The binder covered a largely helical surface on a putative SAM-dependent methyltransferase from Desulfamplus magnetovallimortis, where hydrophobic side chains lay among polar and acidic ones. All structures and outcomes here were computed, not measured.

Target sequence: MDPFLLTEHVINLMNGKERVLEIGTGSGVMAIILASQCQLSDTTITAVEIQSSLYEVAKKNITSNGMQSKIKLIHDDIIKMKSREKGGEFDMVISNPPYQKKNSSRINHDTEKAIAKHEITLDMEQLICCAAYFLKQNGSLHLIYPAGRTRELLYNMKHHKIEISYIRFVHSDTKSHAKLVIVSGIKNSCTKLSILPPIFLK

Starting minibinder, 72 residues: MKLLKLSLFHKDKNGDEKTLIILIPVDEDVPDDLDELREFISEPFRATEINDGYFKVPDGYYIDANKLKIVN

Each candidate was made from the working design, meaning the best so far, and compared with it. Residues belong to the binder unless marked as the target's.

## Candidate 1: I22A and P58K

Introducing I22A and P58K impaired predicted binding. Ile22, on the second strand, had rested against target Val29, which alanine hardly reached. Lys58 kept proline's contact with target Phe4 and added a salt bridge to target Glu8, while Asp59 lost its hydrogen bond to target Thr7. The losses apparently outweighed the new charge pair, and the starting sequence stayed.

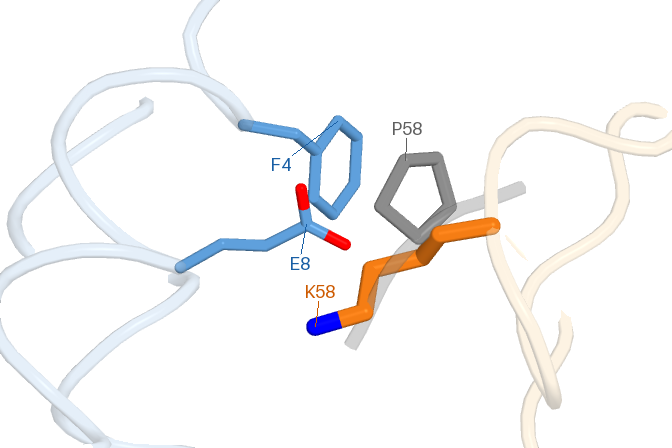
P58K beside target Phe4 and Glu8, with the old side chain gray, the new one orange and target residues blue. The close-ups each come from a single predicted structure, whose polar contacts are dashed; the text goes by what most predictions agree on, which may be fewer bonds.

## Candidate 2: E43W and R46H

The E43W/R46H form was predicted to grip about as tightly, and was not kept. Arg46, in a loop, had formed salt bridges with target Asp2 and Glu8. Histidine lost these but hydrogen-bonded to target Asp2 and still met target Leu201, which may have compensated. Position 43, in the first helix, only grazed target Lys179 with either side chain.

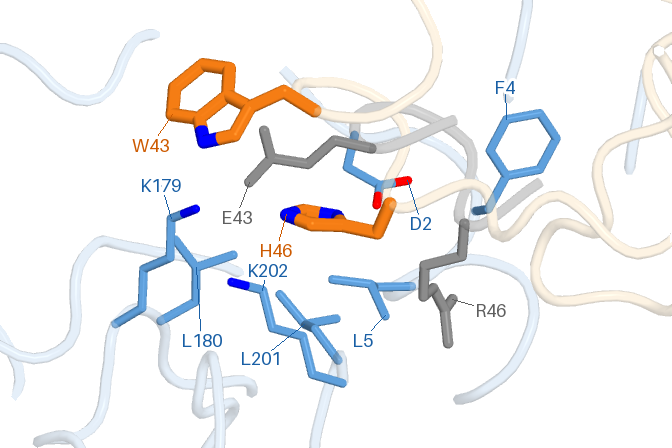
R46H and E43W with target residues including Asp2, Lys179 and Leu201.

## Candidate 3: L3W and P44D

For L3W with P44D, the predicted outcome was a loss of affinity. On the first strand, Trp3 kept leucine's contact with target Val57 and also reached target Leu54. Asp44 made a backbone hydrogen bond to target Asp2, which proline had only brushed. These added contacts did not explain the loss, and the pair was dropped.

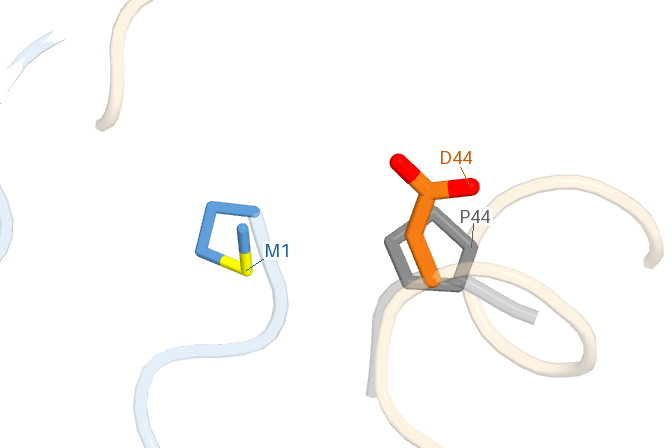
P44D beside target Met1.

## Candidate 4: F45E and D59E

Together, F45E and D59E had little effect on modelled binding. Glu45 traded phenylalanine's packing against target Pro3 and Phe4 for a salt bridge to target Lys179. Glu59 lost aspartate's hydrogen bond to target Thr7 and sat near the like-charged target Glu8. The binder shifted, breaking the Arg46 salt bridges but bringing Met1 and Pro25 onto target Leu54, perhaps an even exchange. The working design was unchanged.

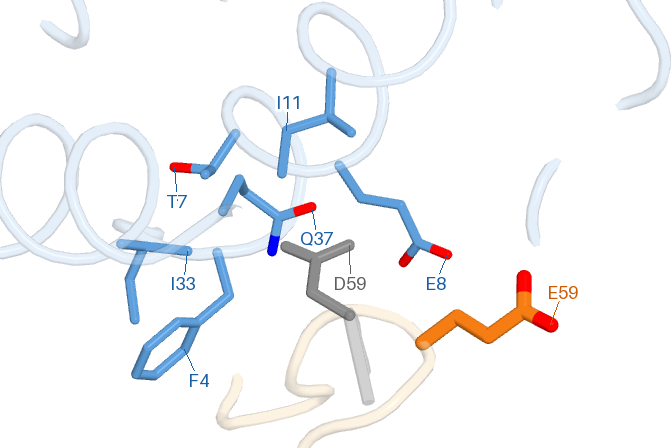
D59E among target residues including Phe4, Thr7 and Glu8.

## Candidate 5: L3V and Y61V

The L3V/Y61V form was predicted to grip far less tightly, and was discarded. Tyr61, on the fifth strand, had lain against target Phe4 and hydrogen-bonded to the target's Ser36, Gln37 and Ile33 backbone. Valine kept only the packing, while Val3 fell short of target Val57. Either shortened side chain could have contributed.

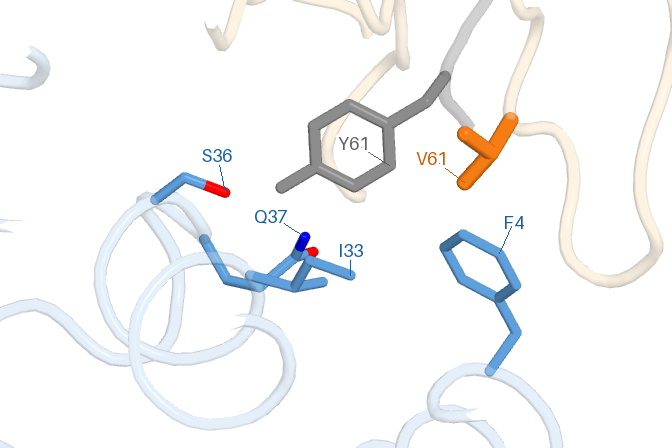
Y61V with target Phe4, Ile33, Ser36 and Gln37.

## Candidate 6: L20A and I22A

For L20A with I22A, the computed result was a large loss of affinity. Leu20 had covered target Ile32, Ser36 and Asn65, and Ile22 had covered target Val29. The alanines scarcely reached the surface, suggesting that this face of the second strand needed hydrophobic bulk. Neither was retained.

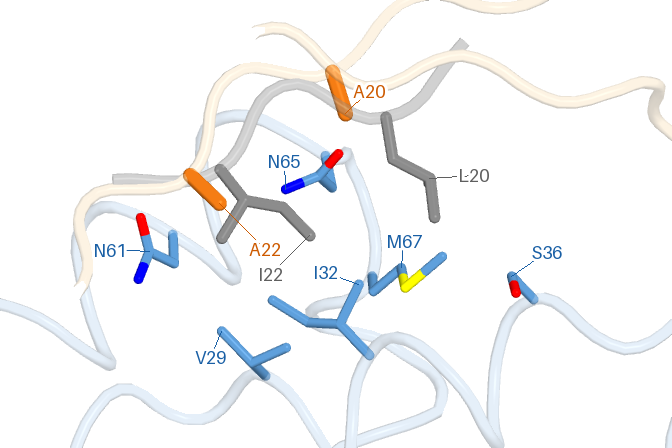
L20A and I22A facing target residues including Val29, Ile32, Ser36 and Asn65.

## Candidate 7: E43Q and Y61A

Introducing E43Q and Y61A weakened predicted binding. Ala61 lost all of tyrosine's contacts, including that with target Phe4, and the binder settled differently. Gln43 gave up only a glancing contact with target Lys179, so the missing ring seemed the likelier cause. The pair was set aside.

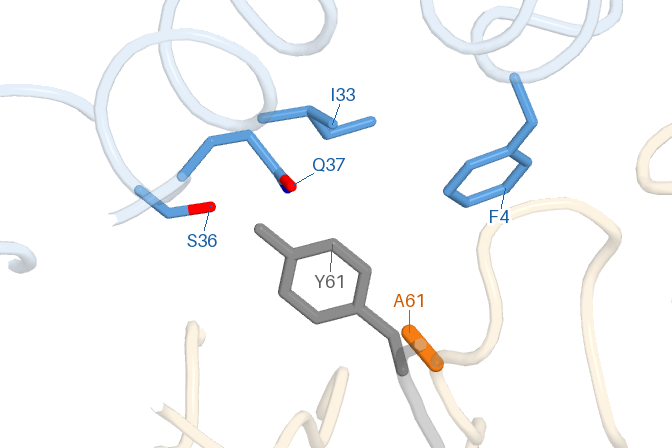
Y61A with target Phe4, Ile33, Ser36 and Gln37.

## Candidate 8: I22R and I24Y

The I22R/I24Y form had a far weaker predicted grip, and was rejected. Both second-strand isoleucines had sat against target Val29. The altered binder could not be placed reliably, so its contacts were unknown. A charged side chain and a bulky ring plausibly fitted poorly against that small hydrophobic patch.

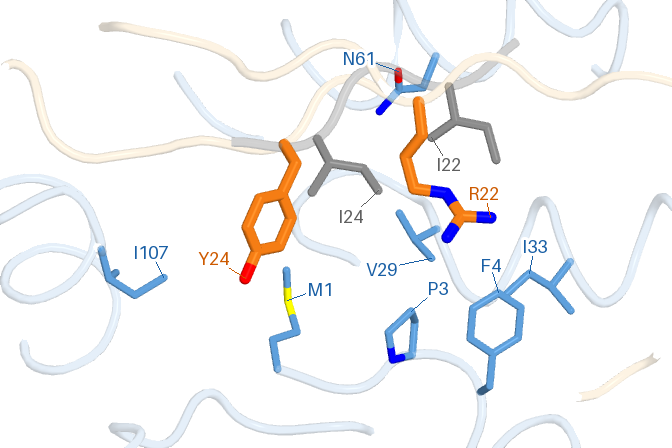
I22R and I24Y with target residues including Val29, Ile33 and Asn61.

## Candidate 9: P44N and V57A

For P44N with V57A, the predicted outcome was a gain of affinity. Asn44, like proline, only skimmed the target's first three residues, and Ala57 on the fourth strand kept valine's contact with target Phe4. Elsewhere, binder Met1 settled against target Ser53 and Leu54, while Asp59 lost its hydrogen bond to target Thr7. The contacts offered no clear explanation, and neither substitution could be credited alone. Both entered the working design.

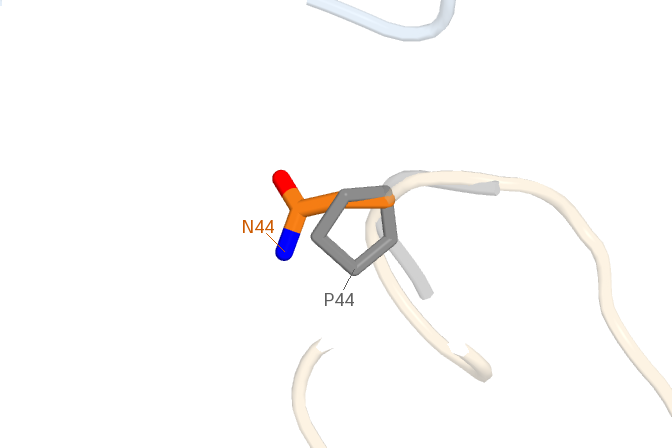
P44N, with no target residue near enough to be drawn.

## Candidate 10: P25R and E43F

Adding P25R and E43F impaired modelled binding. Pro25, on the second strand, had touched target Ser27 and Leu54, and arginine kept only the latter. Position 43 made no lasting contact before or after, so losing the compact, rigid proline was the more probable cause. Neither substitution was carried forward.

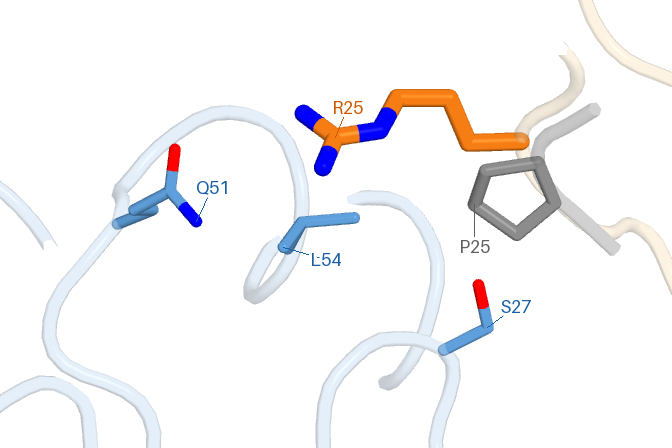
P25R beside target Ser27, Gln51 and Leu54.

## Candidate 11: S42K and E43Q

The S42K/E43Q form was expected to hold on about as tightly. Neither helix position engaged the target consistently, before or after, which probably explained why the shift in charge mattered little. The working design stayed as it was.

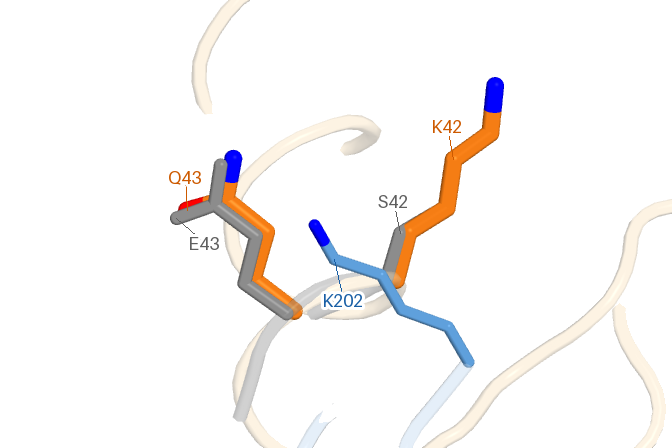
S42K and E43Q with target Lys202.

## Candidate 12: L8R and P25R

For L8R with P25R, the prediction was lower affinity. Leu8, on the first strand, had pressed against target Phe4, whereas arginine merely brushed target Ser36. Phe45 also came away from target Phe4. Arg25 stayed on target Leu54 and replaced proline's packing against target Ser27 with a backbone hydrogen bond. Uncovering the target's aromatic ring may have hurt, though P25R had already appeared in a weaker candidate. Both were dropped.

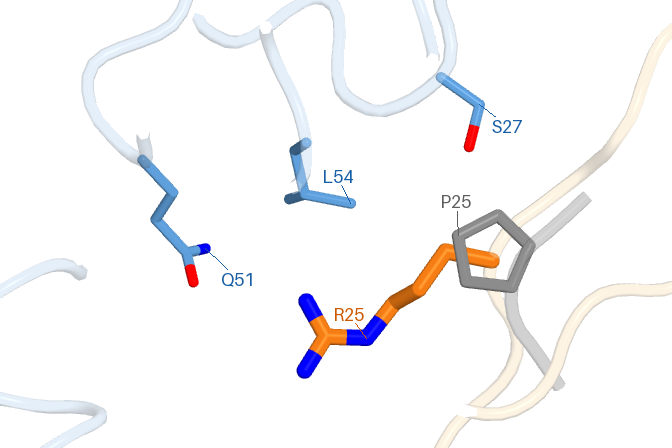
P25R with target Ser27, Gln51 and Leu54.

## Candidate 13: H10R and Y61K

Introducing H10R and Y61K severely impaired predicted binding. His10, on the first strand, had leaned on target Ser36, but arginine only grazed target Gln37. Lys61 lost tyrosine's hydrogen bonds and its packing against target Phe4 and Ile33. Flexible, charged chains seemed poor replacements for these rings and were not kept.

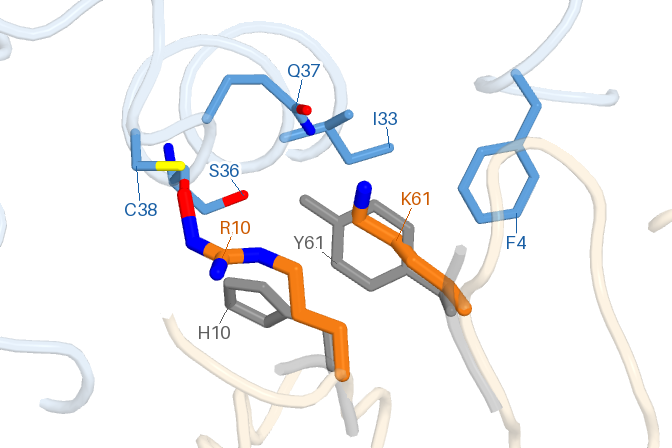
Y61K and H10R with target Phe4, Ile33, Ser36, Gln37 and Cys38.

## Candidate 14: L3V and Y61N

The L3V/Y61N form was modelled as gripping far less tightly. Val3 again lost leucine's contact with target Val57. Asn61 still touched target Phe4 but missed target Ile33 and made none of tyrosine's hydrogen bonds, suggesting that a small polar group could not stand in for the ring. The working design was retained.

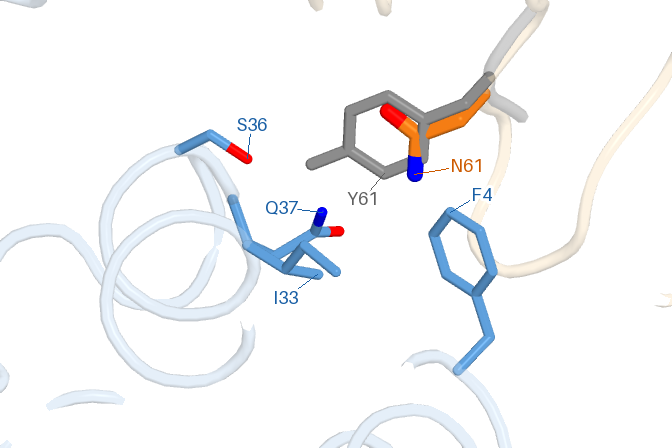
Y61N with target Phe4, Ile33, Ser36 and Gln37.

## Candidate 15: H10Y and Y61F

For H10Y with Y61F, the predicted outcome was higher affinity. Tyr10 lay against target Ser36 as histidine had. Phe61 gave up the hydroxyl's hydrogen bonds but stayed against target Phe4 and Ile33. Alongside the valine, alanine, lysine and asparagine variants, this suggested that the ring mattered more than its hydrogen bonds. The gain could not be assigned to either substitution, and both were kept.

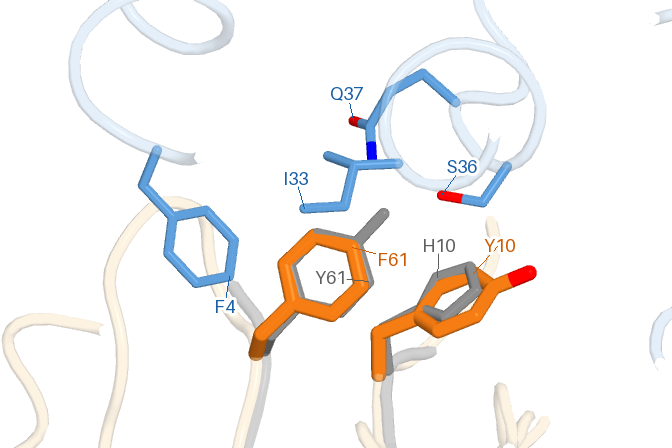
Y61F and H10Y with target Phe4, Ile33, Ser36 and Gln37.

## What the predictions favored

Candidate 15 was the best overall, carrying H10Y, P44N, V57A and Y61F. It was predicted to bind far better than the start, with a confidently modelled interface.

Final sequence: MKLLKLSLFYKDKNGDEKTLIILIPVDEDVPDDLDELREFISENFRATEINDGYFKAPDGFYIDANKLKIVN

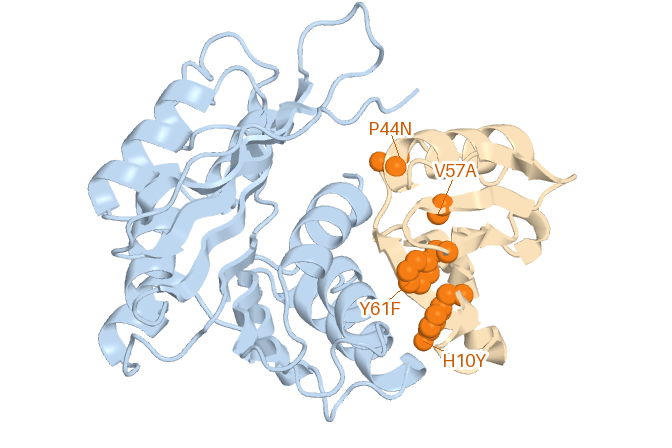
The final complex, with the target pale blue, the binder pale orange and side chains that differ from the start as orange spheres.

The predictions favored a hydrophobic enclosure for target Phe4, built from Leu8, Phe45, Ala57, Pro58 and an aromatic ring at position 61 that also reached target Ile33. They favored bulky aliphatic residues at positions 20 and 22 over target Ile32 and Val29, on a strand whose backbone hydrogen-bonded to target Asn61 and Asn65. Leu3, Pro25 and a ring at position 10 appeared to suit the edges, although paired substitutions left individual contributions uncertain.

Positions 42 and 43 looked permissive, and even Phe45 and the salt-bridging Arg46 were replaced in candidates with little predicted change. The things to avoid were shrinking positions 20 and 22, removing the ring at 61, and putting long, charged side chains at packing positions 8, 10, 22, 25 or 61.